A tyrosine stands out from a loop of the target, an OmpR/PhoB-type domain-containing protein from Yersiniaceae, and a proline, an arginine and a valine of a 92-residue minibinder gather around it. All the structures and effects described here come from computational models, and none has been checked by experiment.

Target sequence: MDVTSQFKYVAARITKAGESGLLLFGYIINDEYQVDIKSSSVIKLYNTIEYPHQGEERFTNYLRLRETMLRLLTYLLAHASCGYVSNQELLVQVWENHNLSSSTTRLTQVISELKARLSKIGIADDFIKSSRGKGYTLRGASVTPLYIKKI

Starting binder: ERRLLVTRPGDRAVAQLFQYDEDGRVRIARLVADNPDSDDPEPVFEAIDPDGEVATFARIRPGEAAPRVDLADPEEVLAALLAAYDAYFGGR

In silico complex, binder last:
């Protein structure tokens, strides 16, 4: 495959997944974090820790998520930036439509675990906000979807 | 499979070359610049080599006389990232 055919500039929001010829590649969160769907990972875009002069250091600026957790995160990024996504919608879209059993207890547990993992790379505890009866929102965060041209 | 991504979050520029293996694991070479109009710092080249839930981050030094990369020129950025990728990963 020609490497240059995969080249893509991302300067602004691309309006929607599923538009002809575009494949959702990931997201940028608050201009600081990048979600890469293909590798199921979250990567800090800027490293503020000085490297040792001799080359290498292991950091927690990289995070890999299991499939259900990635699906939950990407659904919230896609649908919860301006308002709430209800518990029922998350149960259907993240579990039941993927042939998994679901419960509100399981959703709460996975949300709590996701928040803890994102906190390890520096995403604030209040990035995912909850309200009883309304569900979850990312209101206040900047979320930019990233698309690559589908061949 | 390789992908090149160039972004300008905030006042920074980040260019990344992704190399995926057949299992979806990734190795990354990236070029990070805090301010492309700055008088002082050269861009930093980094390698990211994930291992489970952590990653090795390394500053890549492509050479003493490495020229300044024009971040507005995608072909120049790609050439620099390929060279940096090969320098770090080429025997690993």
């Amino acid at each position: 495959m020609d490497v240059t055919s995969q080249f893509k500039y991302v300067a602004a929001r691309i309006t929607k997944a599923g538009e002809s010829g575009l494949l959702l590649f990931g997201y940028i969160i608050n201009d600081e974090y990048q979600v890469d769907i293909k590798s199921s990972s979250v990567i800090k875009l800027y490293n503020t820790i000085e490297y040792p002069h001799q080359g290498e250091e292991r950091f927690t600026n990289y995070l890999r998520l299991r499939e259900t957790m990635l699906r939950l995160l990407t659904y919230l990024l896609a649908h919860a930036s301006c308002g709430y996504v209800s518990n029922q919608e998350l149960l259907v879209q993240v579990w039941e439509n993927h042939n998994l059993s679901s419960s509100t207890t399981r959703l709460t547990q996975v949300i709590s675990e996701l928040k803890a993992r994102l906190s390890k790379i520096g995403i604030a505890d209040d990035f995912i906000k909850s309200s009883r009866g309304k569900g979850y929102t990312l209101r206040g965060a900047s979320v930019t979807p990233l698309y690559i041209k589908k061949i | 499979e390789r992908r090149l991504l160039v972004t300008r979050p905030g006042d920074r520029a980040v260019a990344q070359l992704f190399q995926y293996d057949e299992d979806g694991r990734v190795r990354i070479a990236r070029l990070v610049a805090d301010n492309p109009d700055s008088d002082d710092p050269e861009p930093v080249f980094e390698a990211i080599d994930p291992d489970g839930e952590v990653a090795t981050f390394a500053r890549i030094r492509p050479g003493e006389a490495a020229p300044r990369v024009d971040l507005a020129d995608p072909e120049e950025v790609l050439a620099a990232l390929l060279a940096a990728y090969d320098a770090y990963f080429g025997g690993r």

That tyrosine is Y46. Beyond it, the binder's strands lie against target F25, Q34, D36 and K38, and its fifth strand pairs with the target backbone at E57 and F59. Each candidate is made from the running best, initially the starting binder, and compared with it. All substitutions are in the binder.

Q16->F replaces a second-strand glutamine that hydrogen-bonds to target Q34. The candidate scores far below the running best. No reliable binding arrangement emerges, perhaps because a phenyl ring needs more room and cannot hydrogen-bond as the amide does.

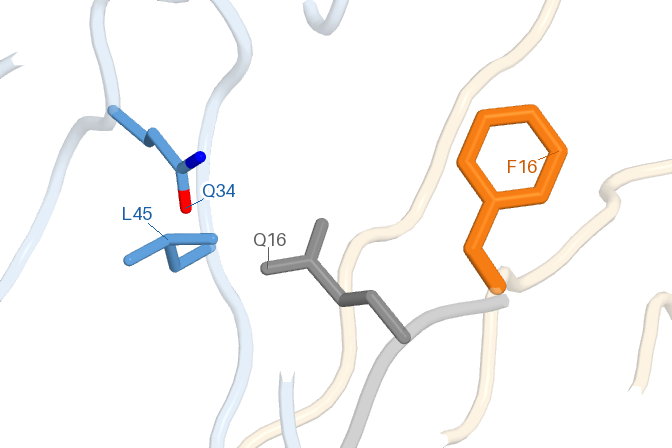
Q16->F near target Q34 and L45, with the old side chain in gray, the new one in orange and target residues in blue. The close-ups each come from a single predicted structure, whose polar contacts are dashed; only those that persist from model to model count as bonds in the text.

E1->L changes the start of the first strand, where glutamate rests against target K38 and forms a salt bridge with it. The modelled interface deteriorates sharply, and the binder's position becomes uncertain. The missing negative charge probably matters, especially since binder R3 holds a positive charge close to the same lysine.

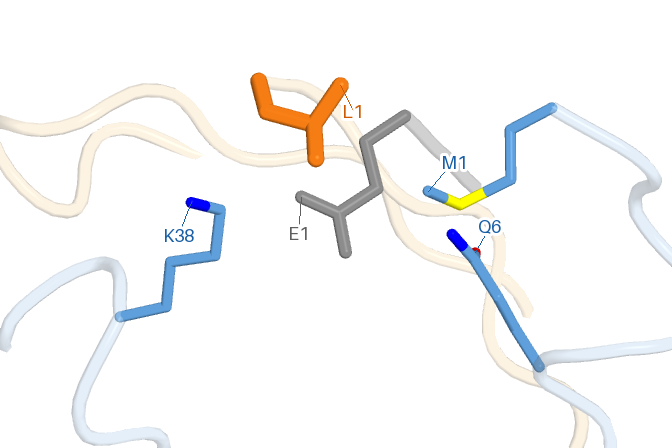
E1->L overlaid on the earlier pose, with target M1, Q6 and K38.

In the second strand, Y20->F alters a tyrosine that hydrogen-bonds to target D36 and lies against D36, K38 and S39. This candidate comes out far behind in the prediction and cannot be placed with confidence. Only the hydroxyl has been removed, which points to its bond with the aspartate as an important anchor.

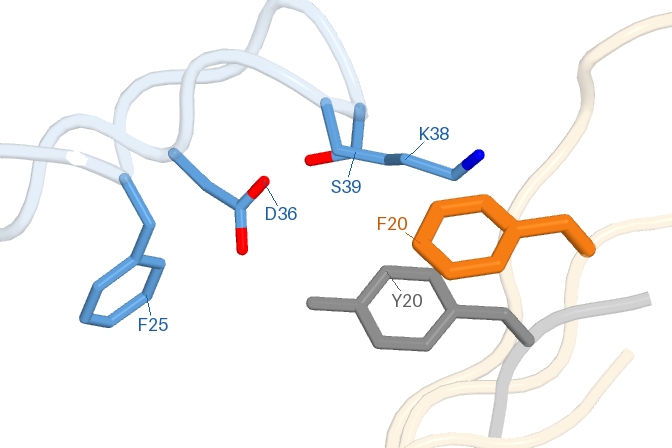
Y20->F beside target F25, D36, K38 and S39.

L5->R puts arginine where a first-strand leucine touches target F25. It scores below the running best, with no dependable docking geometry. A long, charged side chain is plausibly a poor match for this aromatic surface, where it would have to shed water.

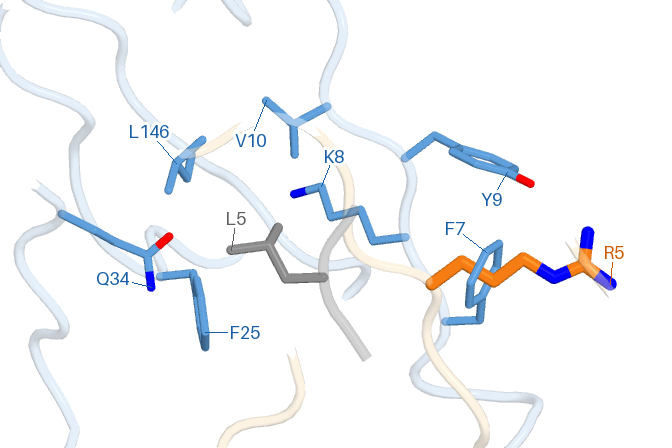
L5->R superimposed on the earlier pose, among target residues including F25, Q34 and L146.

P50->M exchanges a fourth-strand proline that sits against target Y62. The result falls far behind in the prediction, and its contacts are unresolved. Proline both restrains the backbone and offers a compact face to an aromatic ring, and flexible methionine may supply neither.

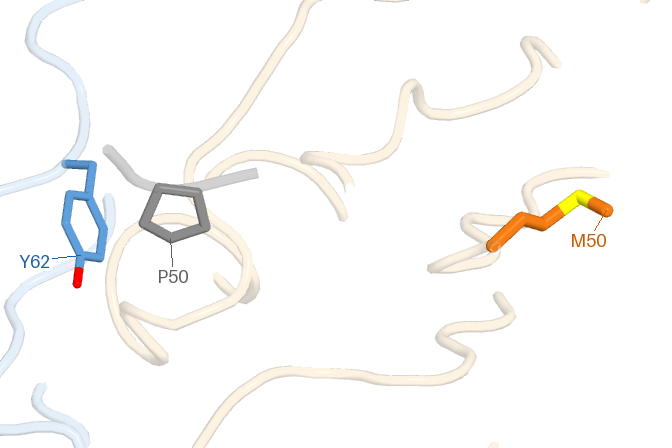
P50->M laid over the earlier pose, next to target Y62.

F18->L shrinks a second-strand side chain that contacts target F25 and D36. The modelled interface improves, and this candidate becomes the running best. Leucine still meets F25 but leaves D36. The binder shifts, bringing its I48 against target I43, while its T7 parts from target I28 and its P9 from target D31 and L45. A smaller hydrophobic group may ease crowding beside the aspartate, although the rearrangement makes the cause hard to isolate.

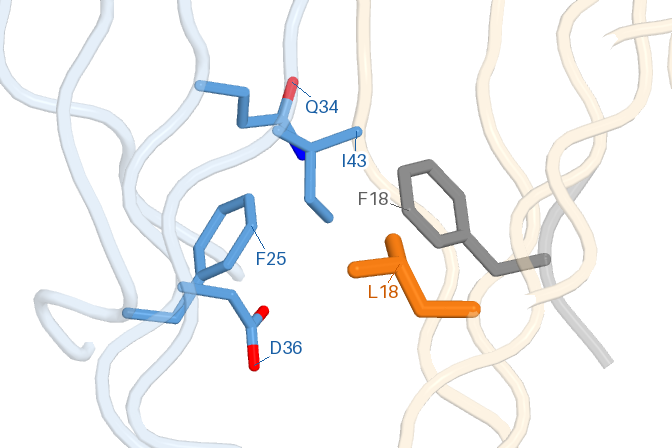
F18->L with target F25, Q34, D36 and I43.

R25->Y/I28->F changes two third-strand residues. Binder R25 lies against target R64 despite their like charges, and binder I28 only grazes target Q34 and I43. The pair scores far below the running best and yields no trustworthy pose. Two aromatic rings may add more bulk than the site accepts, outweighing any relief of repulsion, but neither substitution can be blamed individually.

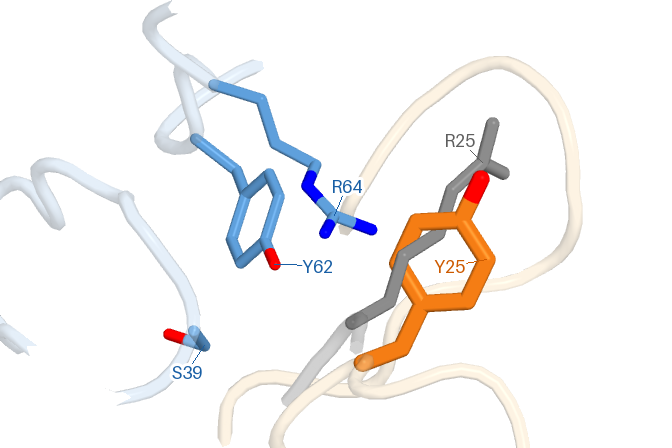
R25->Y near target S39, Y62 and R64.

V32->I adds one carbon to a third-strand valine that, in the running best, merely brushes target T48. The candidate comes out ahead in the prediction, so I32 is carried forward with L18. Isoleucine reaches target Y46, restoring a contact that valine makes in the starting binder. The pose adjusts again: binder E1, R3 and P9 settle against target K38, F25 and D31, respectively, and binder I48 leaves target I43. The extra reach probably fills space beside the tyrosine ring.

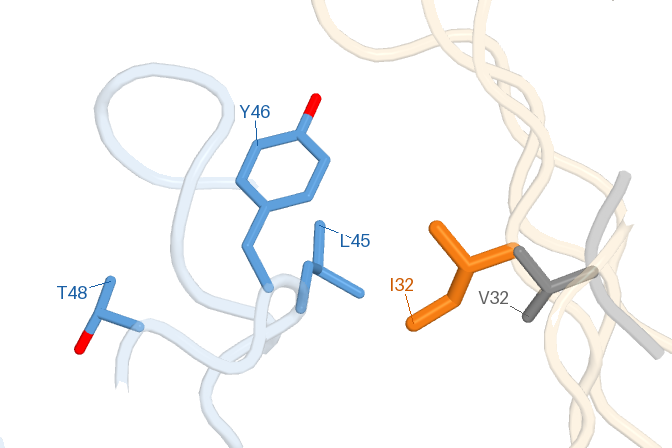
V32->I alongside target L45, Y46 and T48.

F57->L acts on the fifth strand, where phenylalanine touches target Y51, F59, N61 and Y62 while its backbone pairs with E57. The modelled interface deteriorates greatly, leaving no well-defined complex. Leucine presumably covers too little of this largely aromatic patch to hold the present sequence in place.

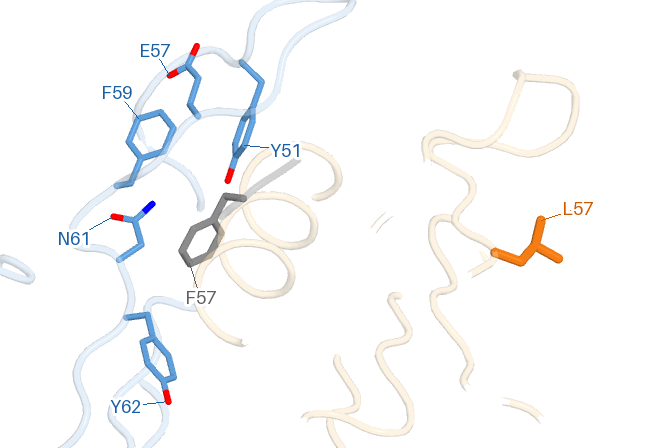
F57->L overlaid on the earlier pose, with target Y51, E57, F59, N61 and Y62.

Y20->Q returns to the tyrosine that bonds to target D36 and also contacts K38 and S39. Glutamine scores far below the running best, and the binder's placement is again uncertain. Phenylalanine offers the ring without a hydrogen-bond donor, and glutamine a donor without the ring. Together they suggest that this position needs both.

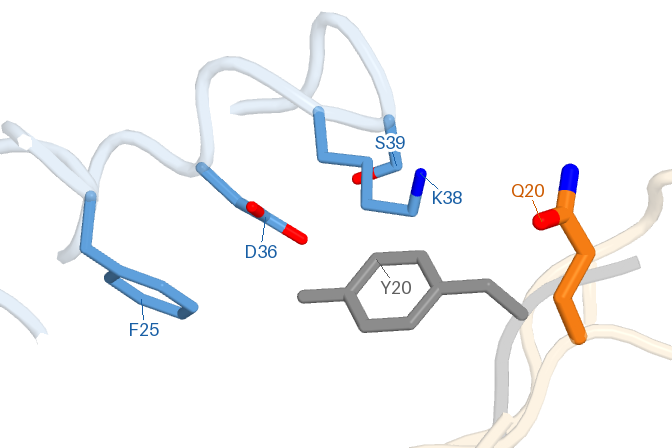
Y20->Q superimposed on the earlier pose, beside target F25, D36, K38 and S39.

G24->N/F57->L combines a change at a third-strand glycine, which lightly touches target K38, S39 and R64, with replacement of the phenylalanine lying against target Y51, F59, N61 and Y62. This candidate scores above the running best, and both substitutions are kept. N24 rests against K38 and hydrogen-bonds to it. L57 preserves the backbone bond to target E57, but of those four neighbours it retains only F59. Elsewhere, binder L5 meets target Q34, binder R30 bonds to the backbone of target L45, and binder E1 loses its close packing with K38.

Because F57->L alone fares badly on the same parent, the asparagine makes the difference, probably by anchoring the binder at K38. G24->N is not examined alone, so whether leucine helps or is merely tolerated beside it remains open.

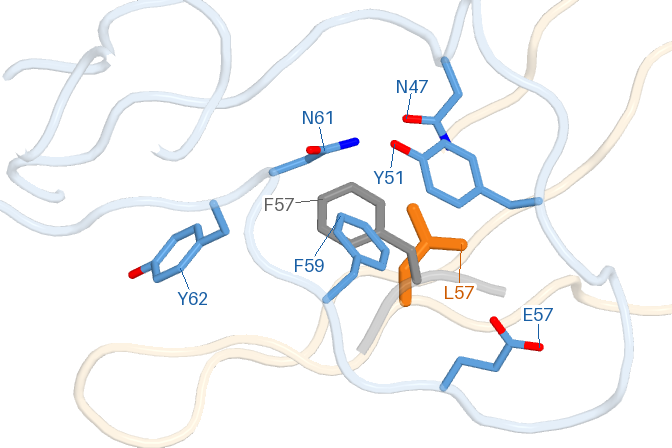
The F57->L part of the double substitution, with target N47, Y51, E57, F59, N61 and Y62.

R8->D reverses the charge of a loop residue whose backbone hydrogen-bonds to that of target K8. The prediction puts it far behind, with no credible docked structure. An acid near a lysine might seem attractive, but the existing bond joins main chains, and aspartate may disturb the loop shape that supports it.

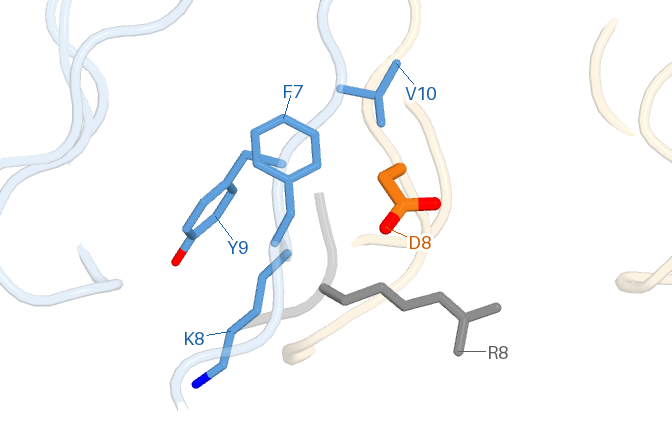
R8->D laid over the earlier pose, along target F7, K8, Y9 and V10.

R8->I places a branched hydrophobic residue at the same backbone link to target K8. It too scores far below the running best. Isoleucine finds no lasting contact, and as the binder shifts, its R30 loses the bond to target L45 and its Y88 no longer lies against target E56. Two such different replacements suggest that arginine helps maintain the local backbone geometry.

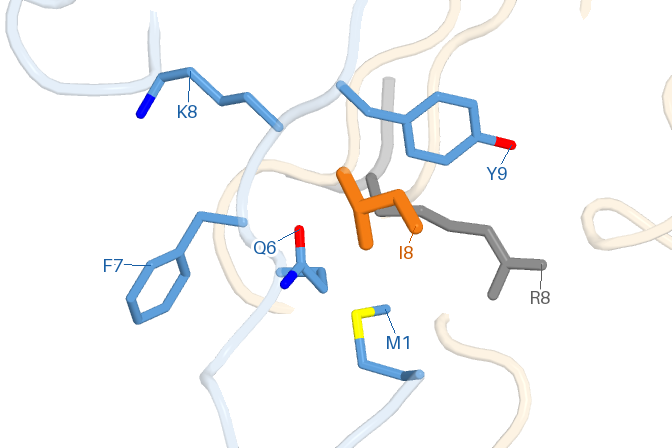
R8->I near target M1, Q6, F7, K8 and Y9.

R2->K keeps the positive charge of a first-strand residue that lies against target I14 and pairs with its backbone. The modelled interface deteriorates. Lysine loses both interactions and only skims target F7, so charge alone appears insufficient. The contacts do not explain why so conservative a change breaks the pairing.

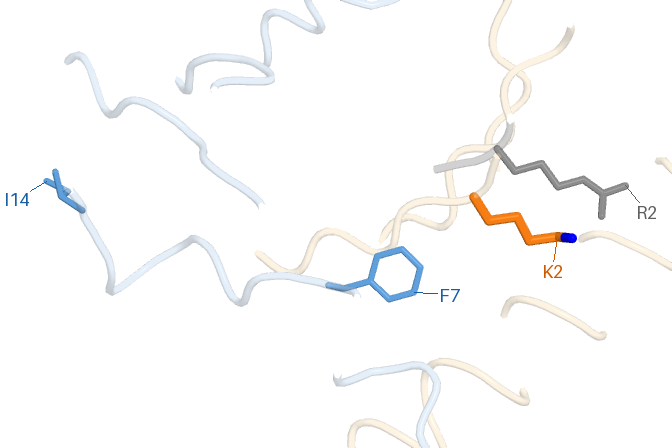
R2->K with target F7 and I14.

L4->K/Y88->F alters two separate regions. First-strand L4 pairs with the backbone of target A12 and touches I14, while Y88, in the binder's helix, lies against target E56 and hydrogen-bonds to it. The candidate comes out far behind in the prediction. The binder docks differently, with K4 against target T48 and F88 lacking a stable partner. Charge at a hydrophobic contact, loss of the hydroxyl, or both could be responsible.

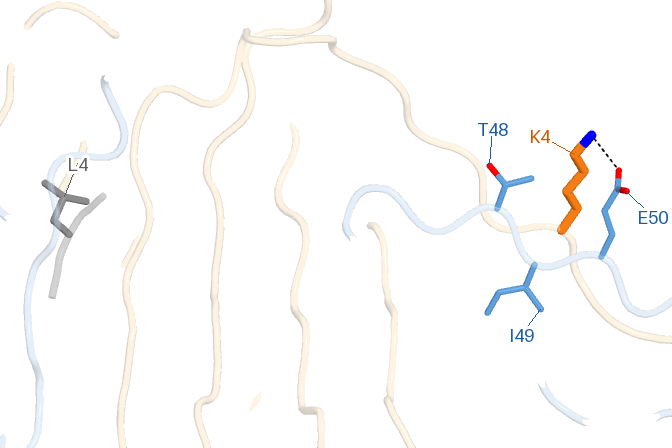
L4->K with the old binder overlaid on the new pose, near target T48, I49 and E50.

The best design overall carries F18->L/G24->N/V32->I/F57->L. It scores far above the starting binder, and its interface is predicted with confidence.

Final binder: ERRLLVTRPGDRAVAQLLQYDEDNRVRIARLIADNPDSDDPEPVFEAIDPDGEVATLARIRPGEAAPRVDLADPEEVLAALLAAYDAYFGGR

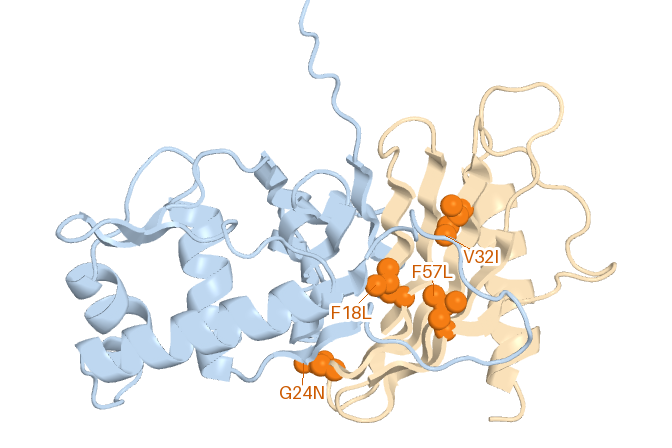
The whole final complex, with the target in pale blue, the binder in pale orange and side chains that differ from the start as orange spheres.

Against this target, the predictions favor a binder that pairs backbones along two edges. Binder R2, L4, V6 and R8 run beside target I14, A12, V10 and K8, while binder A55 and L57 pair with target F59 and E57. Side chains matter even here, with arginine preferred to the alternatives tried at positions 2 and 8.

The favored polar contacts are specific: an acid at binder position 1 and an asparagine at 24 for target K38, a glutamine at 16 for Q34, and a tyrosine at 20 for D36. Binder Y88 also keeps its bond to target E56, although its contribution is not isolated. The nonpolar positions favor moderate size, with leucines at 5 and 18, isoleucine at 32 against target Y46, and proline at 50 against target Y62. The models argue against removing those polar partners, putting charge on the first strand's leucines, introducing aromatic rings at 25 and 28 together, and trimming position 57 to leucine without the accompanying asparagine at 24.